An antibody Fv against an AlpA family transcriptional regulator

The starting design was an antibody Fv that sat across the helices and a connecting loop of a bacterial AlpA family transcriptional regulator. All structures and changes in binding described here were computed, and none was measured.

Target sequence: MSTQAIPLLDDQFVDMKFITRLTGLTDKWFYKLIQDGEFPKPIKLGRSSRWLKSEVENWLQARIAESRA

Starting design: VH: EVQLVESGPALVKPTQTLTLTCSFSGFSLSDDNIGVSWIRQPPGKALEWLALIQSLNGKDYITYSSSLKTRLTISKDTSKSQVVLTMTNMDPVDTATYYCARGSFDDELGVWKIDLWGRGTLVTVSS VL: QPVLTQPPSASGTPGQRVTISCSGSSSNMAYIAISWYQQVPGTAPKLLIYGNNKRPSGVPDRFSGSKSATSASLAISGLQSEDEADYYCAATDVKDFGQQVFGGGTKLTVL

Modelled complex:
Amino acid sequence: MSTQAIPLLDDQFVDMKFITRLTGLTDKWFYKLIQDGEFPKPIKLGRSSRWLKSEVENWLQARIAESRA
Amino acid sequence: EVQLVESGPALVKPTQTLTLTCSFSGFSLSDDNIGVSWIRQPPGKALEWLALIQSLNGKDYITYSSSLKTRLTISKDTSKSQVVLTMTNMDPVDTATYYCARGSFDDELGVWKIDLWGRGTLVTVSS
Amino acid sequence: QPVLTQPPSASGTPGQRVTISCSGSSSNMAYIAISWYQQVPGTAPKLLIYGNNKRPSGVPDRFSGSKSATSASLAISGLQSEDEADYYCAATDVKDFGQQVFGGGTKLTVL
């Protein structure tokens, strides 16, 4: 994987609290989706889970598009 | 003191655009743990959620009811402590009491709750 | 569109324990946080329970919530005449993210 595939300078890490604040859904729901392969796997930092903000927003946009199709 | 107050016209004619203002005090929409929703209730019927506006990491996020999204616009004015809802092409079936409400995020549990409601404003749509 | 189903009515006499159910149309109830709202006729709704079983400050402990994999329940013990109201369960829609969904409401009559 090259650094150009993940432009970290223009992105930020977010946690599960960001995702649950954004969506209004529970952490249990997202961990189910991760198990089912339907949500991006986290970057693990010890006991902490992180995602790139862009991958969360891209995932959300794709699901909104599918729901409205 | 924490409160929300709805204001707007009591009577709207079919096809007109409804504009409702939620004036609030005692909290800030810049807070990542706060959001403002609009919910309506036709007389004698159930609550129906319409829209949400929230700030998260310095960015505004807006969600609309999927069945009404083409008719709804929500915006905020943080300096005036106001949220504005606009609903186009009103119809008699849109007659309802319209509430604005504060959602707050319980950081410990990781869940939202709607913990404060305005008194509501009745909007009648008739020709 | 997800549906939260409640009985349309319930009744009890003062001092009794009454329960009001809320069921979803799918097995996703295990992963959903349920809130409960009380609405006295002619007034705005008031939050009673959030996060399935958490009472906000100022709500008496005779109100309690529970949730299983298939349904949620609001229990009112020591029923009082002022408990006569409409009760709504609510949750966030798992399909339309951010959208709040309310149950149809239960009218509680205190006999």
């Amino acid at each position: 994987m090259s650094t150009q595939a993940i432009p970290l300078l223009d992105d930020q890490f977010v946690d599960m609290k960001f995702i649950t604040r954004l969506t209004g859904l529970t952490d249990k729901w997202f961990y189910k989706l991760i198990q089912d392969g339907e949500f991006p796997k986290p970057i693990k930092l010890g006991r902490s889970s992180r995602w790139l903000k862009s991958e969360v927003e891209n995932w959300l946009q794709a699901r909104i598009a599918e729901s409205r199709a | 003191e924490v409160q929300l107050v709805e204001s707007g016209p009591a009577l709207v004619k079919p096809t007109q655009t409804l504009t409702l203002t939620c004036s609030f005090s005692g909290f800030s929409l810049s807070d990542d743990n706060i959001g403002v929703s609009w919910i309506r209730q036709p007389p004698g019927k159930a609550l129906e959620w319409l829209a949400l506006i929230q700030s998260l990491n310095g960015k505004d996020y807006i969600t609309y009811s999927s069945s009404l999204k083409t008719r709804l616009t929500i915006s905020k004015d943080t300096s005036k402590s106001q949220v504005v809802l606009t609903m186009t092409n009103m119809d008699p079936v849109d007659t309802a009491t319209y509430y604005c409400a504060r959602g707050s995020f319980d950081d410990e549990l990781g869940v939202w709750k709607i913990d404060l409601w305005g008194r509501g404003t009745l909007v009648t749509v008739s020709s | 569109q997800p549906v939260l189903t409640q009985p349309p009515s319930a009744s009890g006499t003062p001092g009794q324990r009454v329960t009001i159910s809320c069921s979803g149309s799918s097995s996703n109830m295990a992963y959903i946080a349920i809130s409960w709202y009380q609405q006295v006729p002619g007034t705005a709704p008031k939050l009673l329970i959030y996060g399935n079983n958490k009472r906000p400050s100022g709500v008496p402990d005779r109100f309690s919530g529970s949730k299983s994999a298939t349904s949620a329940s609001l229990a009112i013990s020591g029923l009082q005449s002022e408990d006569e109201a409409d009760y709504y369960c609510a949750a966030t829609d798992v399909k339309d993210f951010g959208q709040q969904v309310f149950g149809g409401g239960t009218k509680l009559t205190v006999l």

Binder residues are marked HC (heavy chain) or LC (light chain) and numbered sequentially along each chain; unmarked residues belong to the target. The HC surrounded Arg21 and reached Phe18, Leu22 and Glu57. The LC followed the loop from Gly24 to Thr26 and lay against Trp29, Trp59 and Leu60. Each mutant was made from and compared with the template, the best design so far.

The first mutant had valine in place of HC Asn33, a CDR-H1 residue hydrogen-bonded to Arg21. In silico, its affinity declined relative to the template. Valine only grazed Arg21, and although LC Val94 gained contact with Leu25, the missing hydrogen bond probably mattered more.

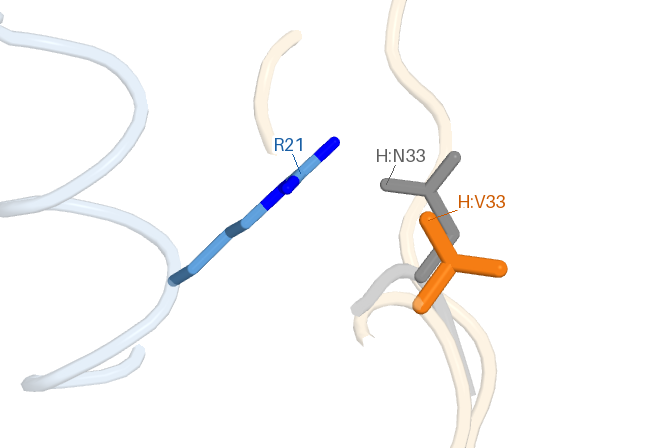
Valine in place of HC Asn33 beside Arg21, with the old side chain gray, the new one orange and the target blue. Here and below, any dashes link polar atoms that lie close in one sampled model; the text follows the consensus of the predictions, so the two can differ.

The next combined aspartate in place of LC Ala30, asparagine in place of LC Tyr31 and phenylalanine in place of LC Val94. The alanine had brushed Lys28, the tyrosine had lain against Lys28, Trp29 and Lys32, and the valine had met Trp29. Predicted binding was judged worse. The aspartate found no lasting partner, the phenylalanine covered Leu25 and Trp29, and the asparagine kept a backbone hydrogen bond to Thr26 but lost Lys32. Removing the broad tyrosine ring may have contributed.

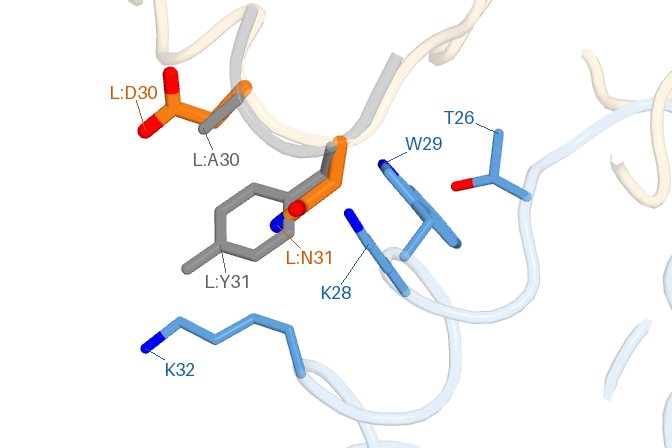
Asparagine in place of LC Tyr31 and aspartate in place of LC Ala30, with Thr26, Lys28, Trp29 and Lys32.

Valine was then tried in place of LC Ile32, which just reached Thr26 from CDR-L1. This seemed to leave predicted affinity about where it was. The contact stayed marginal, suggesting that the deleted methyl group had done little.

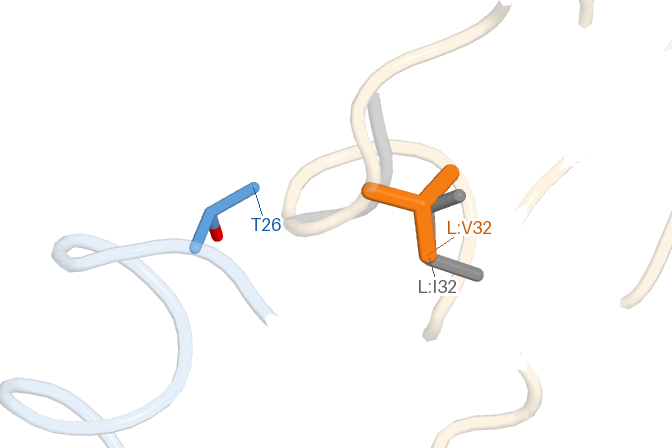
Valine in place of LC Ile32 near Thr26.

The fourth mutant had phenylalanine in place of LC Asn28, tyrosine in place of LC Asp93 and glycine in place of LC Phe97. These had, respectively, rested on Trp29, skimmed Leu25, and packed against Leu25, Trp59, Leu60 and Arg63. Computed affinity fell far below the template's. No reliable pose emerged. Glycine would leave a largely hydrophobic patch uncovered and loosen CDR-L3, though the new aromatic rings could also have interfered.

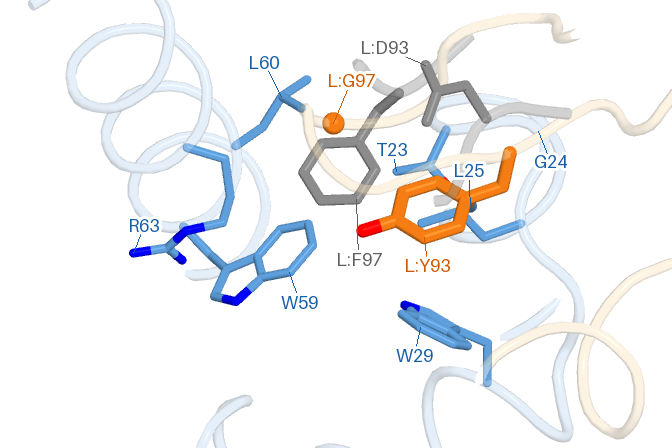
Glycine in place of LC Phe97 and tyrosine in place of LC Asp93, with Leu25, Trp59, Leu60 and Arg63.

Arginine in place of LC Val94 altered a CDR-L3 contact with Trp29. Modelled binding was judged far worse. The complex could not be placed with confidence. A long, charged side chain presumably suited the nonpolar surface of Trp29 and Leu25 poorly, especially with Lys28 and Lys32 on the same helix.

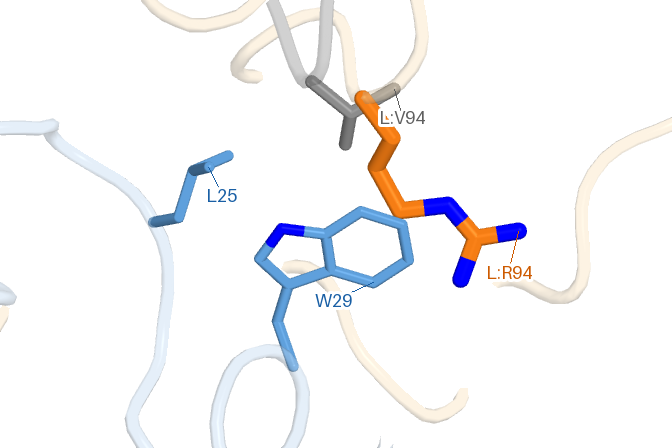
Arginine in place of LC Val94, with Leu25 and Trp29.

Serine in place of HC Gly103 and tyrosine in place of HC Lys113, two CDR-H3 positions without persistent target contact, accompanied isoleucine in place of LC Val94, the neighbour of Trp29. Together they appeared to leave predicted affinity far lower. With no dependable pose, contacts offered no explanation, although a reshaped CDR-H3 was one possibility.

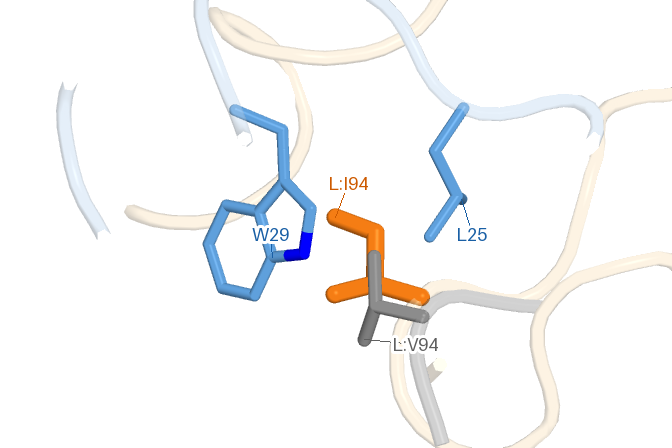
Isoleucine in place of LC Val94, with Leu25 and Trp29.

Aspartate in place of LC Asn28 put a charge where CDR-L1 leaned on Trp29. In silico, affinity was on par with the template. The aspartate made no stable contact, HC Phe105 left Thr20, and LC Gly98 lost its backbone hydrogen bond to Thr23. These contacts were apparently dispensable here.

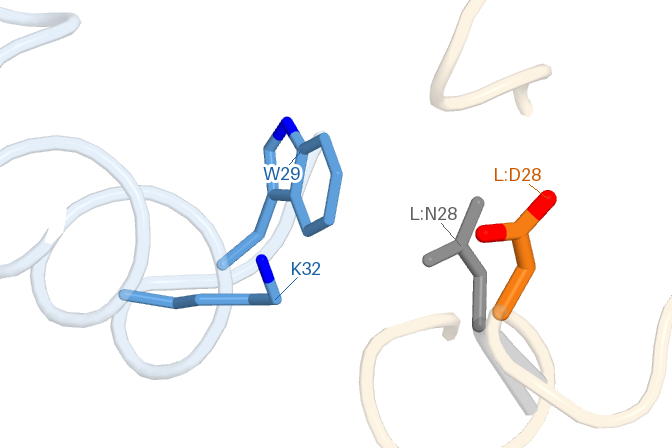
Aspartate in place of LC Asn28, with Trp29 and Lys32.

The eighth mutant carried isoleucine in place of HC Tyr61, asparagine in place of HC Gly110 and serine in place of LC Thr92. The tyrosine had covered Leu22 and hydrogen-bonded to Glu57, the glycine had grazed Lys17 and Thr20, and the threonine had fitted against Gly24 and Leu25. Predicted binding was judged worse. Isoleucine retained only Leu22, asparagine stayed peripheral, and serine kept a hydrogen bond to the Gly24 backbone but lost the packing. The HC Lys59 salt bridge to Glu57 also went, as did contacts with Thr20 and Arg68, so several losses probably added up.

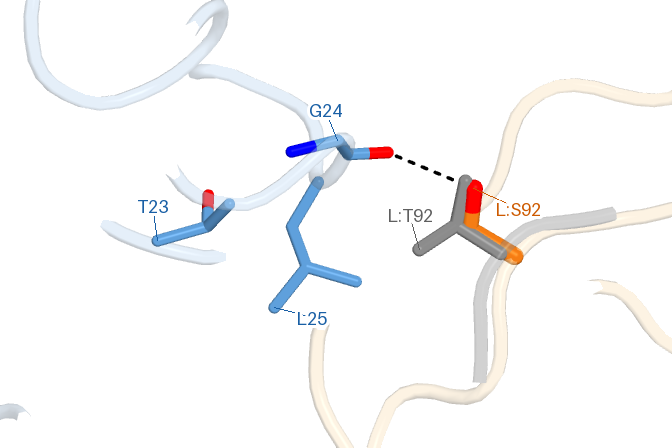
Serine in place of LC Thr92, with Thr23, Gly24 and Leu25.

Leucine in place of HC Phe105 changed the CDR-H3 residue lying over Lys17, Thr20 and Arg21. It seemed to leave computed affinity far lower. No convincing pose remained. Hydrophobicity alone was apparently insufficient, perhaps because a flat aromatic ring pairs better with long cationic side chains.

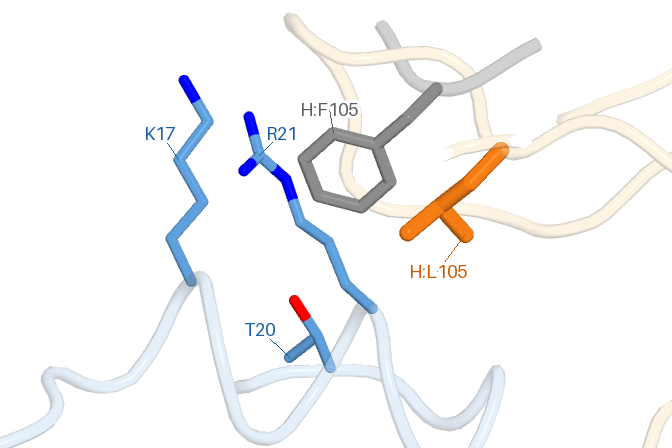
Leucine in place of HC Phe105, with Lys17, Thr20 and Arg21.

Next came histidine in place of HC Leu56, leucine in place of LC Thr92 and histidine in place of LC Val94. The first had nestled among Phe18, Arg21 and Leu22, the second had held Gly24 and Leu25, and the third had touched Trp29. In silico, affinity declined sharply. The pose was uncertain, but polar rings at two nonpolar contacts and the missing threonine hydroxyl were all plausible causes.

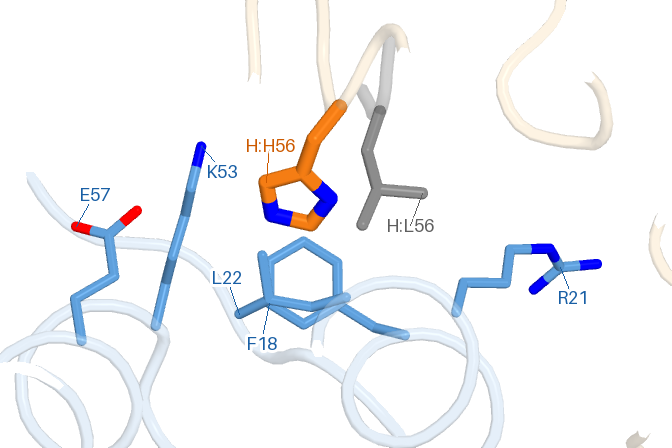
Histidine in place of HC Leu56, laid onto the template's pose, with Phe18, Arg21, Leu22, Lys53 and Glu57.

Another mutant had lysine in place of HC Asp32, at the fringe of Arg21, valine in place of HC Leu56, against Phe18, Arg21 and Leu22, and lysine in place of LC Val94, against Trp29. Predicted binding was judged far worse. No trustworthy pose was found. Added positive charge facing a basic surface may have been responsible, as may valine's shorter reach.

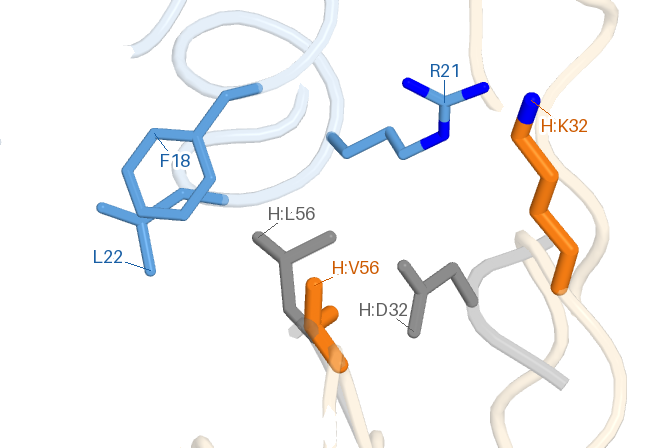
Valine in place of HC Leu56 and lysine in place of HC Asp32, laid onto the template's pose, with Phe18, Arg21 and Leu22.

Proline in place of LC Phe97 changed the ring facing Leu25, Trp59, Leu60 and Arg63. This appeared to raise predicted affinity, and the mutant became the template. Proline kept all four contacts and added Thr23, while LC Val94 reached Leu25. In this template HC Tyr61 also hydrogen-bonded to Lys53. The compact ring probably stiffened CDR-L3 while still covering the patch.

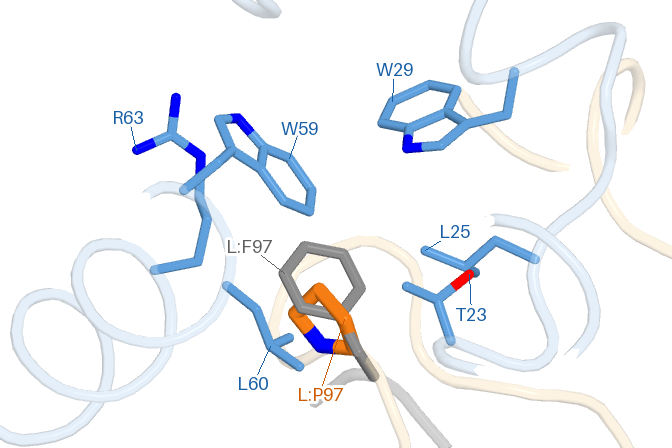
Proline in place of LC Phe97, with Thr23, Leu25, Trp59, Leu60 and Arg63.

The following mutant had alanine in place of HC Asn57, which touched Phe18, glutamine in place of HC Phe105, which spanned Lys17, Thr20 and Arg21, and histidine in place of HC Trp112, which lay on Arg21 and hydrogen-bonded to its backbone. Computed affinity declined relative to the template. Alanine kept Phe18 and added a backbone hydrogen bond to Lys53, which HC Tyr61 released. Glutamine held only Arg21, and histidine kept its hydrogen bond but packed against Thr23 and Gly24 instead. Less aromatic cover around Arg21 was a likely cause.

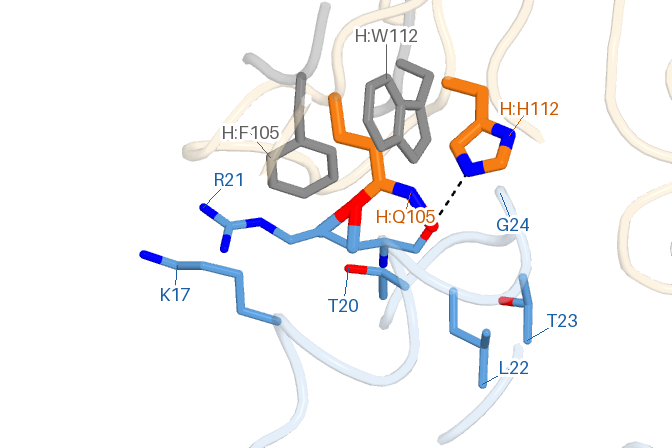
Histidine in place of HC Trp112 and glutamine in place of HC Phe105, with Lys17, Thr20, Arg21, Thr23 and Gly24.

Proline in place of HC Tyr61 was combined with isoleucine in place of LC Tyr31 and leucine in place of LC Pro97. The HC tyrosine had engaged Leu22, Lys53 and Glu57, the LC tyrosine Thr26, Lys28, Trp29 and Lys32, and the proline the patch around Trp59. Modelled binding was judged far worse. The pose was unresolved, and with three well-connected residues replaced, none could be singled out.

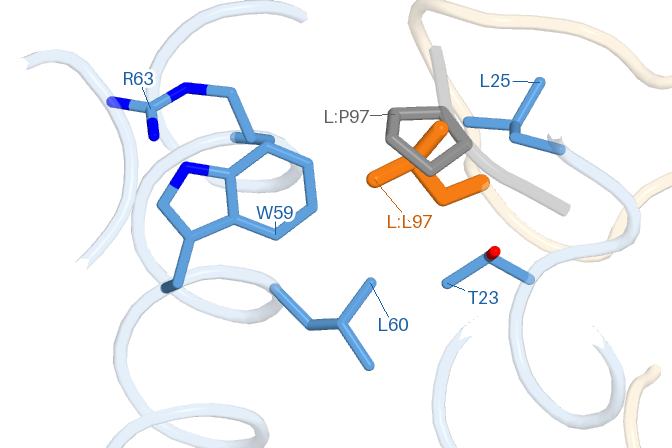
Leucine in place of LC Pro97, with Thr23, Leu25, Trp59, Leu60 and Arg63.

Tyrosine in place of HC Gln54 altered a CDR-H2 hydrogen bond to the Arg21 backbone. It seemed to lower predicted affinity. Tyrosine bonded to the Leu22 backbone instead, while HC Lys59 lost Glu57, HC Tyr61 lost Lys53 and LC Pro97 lost Trp59. The bulkier ring may have nudged the whole Fv aside.

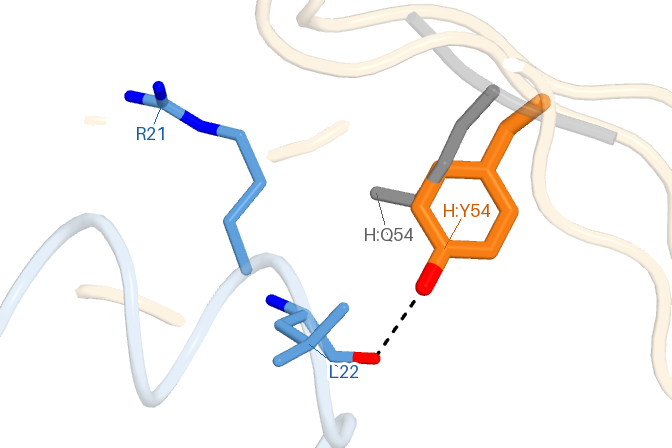
Tyrosine in place of HC Gln54, with Arg21 and Leu22.

A further mutant had leucine in place of HC Tyr61, the partner of Leu22, Lys53 and Glu57, glutamate in place of HC Asp107, which bonded to Lys17 and Arg21, and alanine in place of LC Gln99, which skimmed Arg68. In silico, affinity declined. Glutamate preserved the aspartate's interactions and alanine made no steady contact. Leucine kept only Leu22, HC Asn57 left Phe18, and HC Lys59 again lost Glu57, suggesting that the tyrosine hydroxyl helped organize this polar edge.

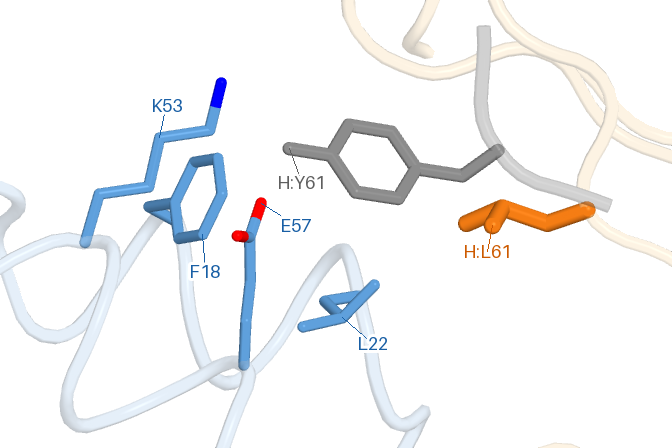
Leucine in place of HC Tyr61, with Phe18, Leu22, Lys53 and Glu57.

Arginine in place of HC Gly35, which had no regular contact, joined leucine in place of LC Ile32, near Thr26, and proline in place of LC Val94, on Leu25 and Trp29. Predicted binding was judged better, and this mutant became the template. Arginine grazed Arg21 and Gly24, leucine still brushed Thr26, proline kept only Trp29, and HC Tyr61 released Lys53. The contacts did not explain the gain; a stiffer CDR-L3 was conceivable, but no substitution was tested alone.

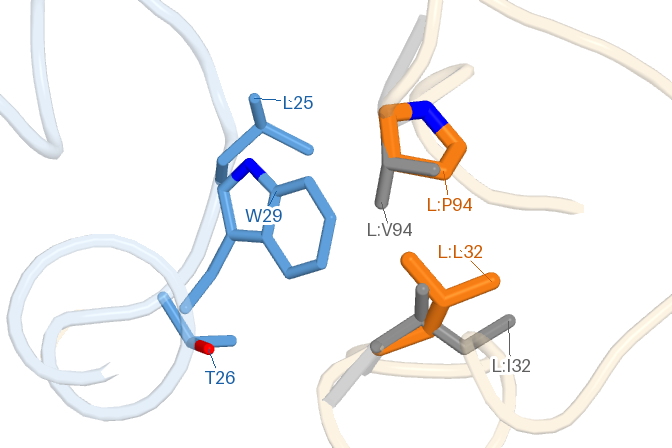
Proline in place of LC Val94 and leucine in place of LC Ile32, with Leu25, Thr26 and Trp29.

This was the best design overall, carrying HC Arg35, LC Leu32, LC Pro94 and LC Pro97. It was predicted to bind far better than the starting design, with moderate confidence in the interface.

Final design: VH: EVQLVESGPALVKPTQTLTLTCSFSGFSLSDDNIRVSWIRQPPGKALEWLALIQSLNGKDYITYSSSLKTRLTISKDTSKSQVVLTMTNMDPVDTATYYCARGSFDDELGVWKIDLWGRGTLVTVSS VL: QPVLTQPPSASGTPGQRVTISCSGSSSNMAYLAISWYQQVPGTAPKLLIYGNNKRPSGVPDRFSGSKSATSASLAISGLQSEDEADYYCAATDPKDPGQQVFGGGTKLTVL

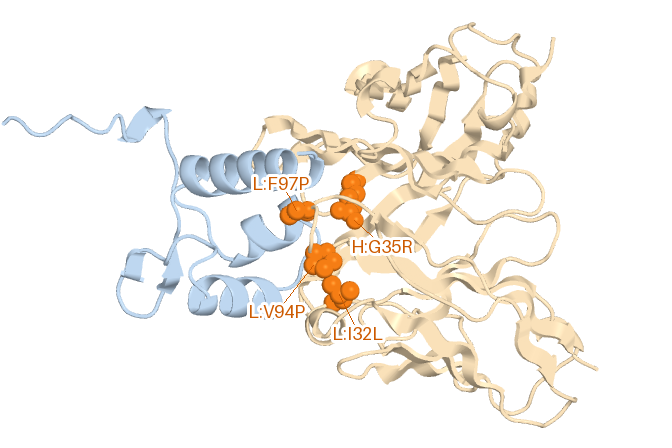
The final complex, with the target pale blue, the binder pale orange and the substituted side chains as orange spheres.

The predictions favored enclosing Arg21 with hydrogen-bonding side chains at HC 33 and HC 54 and an aromatic ring at HC 105, and favored compact, rigid proline at LC 97 against Leu25, Trp59 and Leu60. On the weaker evidence of combined substitutions and retained contacts, they also favored tryptophan at HC 112 and a carboxylate at HC 107 for Arg21, leucine at HC 56 for Phe18 and Leu22, tyrosine at HC 61 for Glu57, threonine at LC 92 for Gly24, and tyrosine at LC 31 with a small nonpolar residue at LC 94 for Trp29. LC 28 and LC 32 tolerated modest changes. The predictions disfavored positive charge at LC 94, bulk at HC 54, and removal of the aromatic rings or hydrogen bonds around Arg21 and Glu57.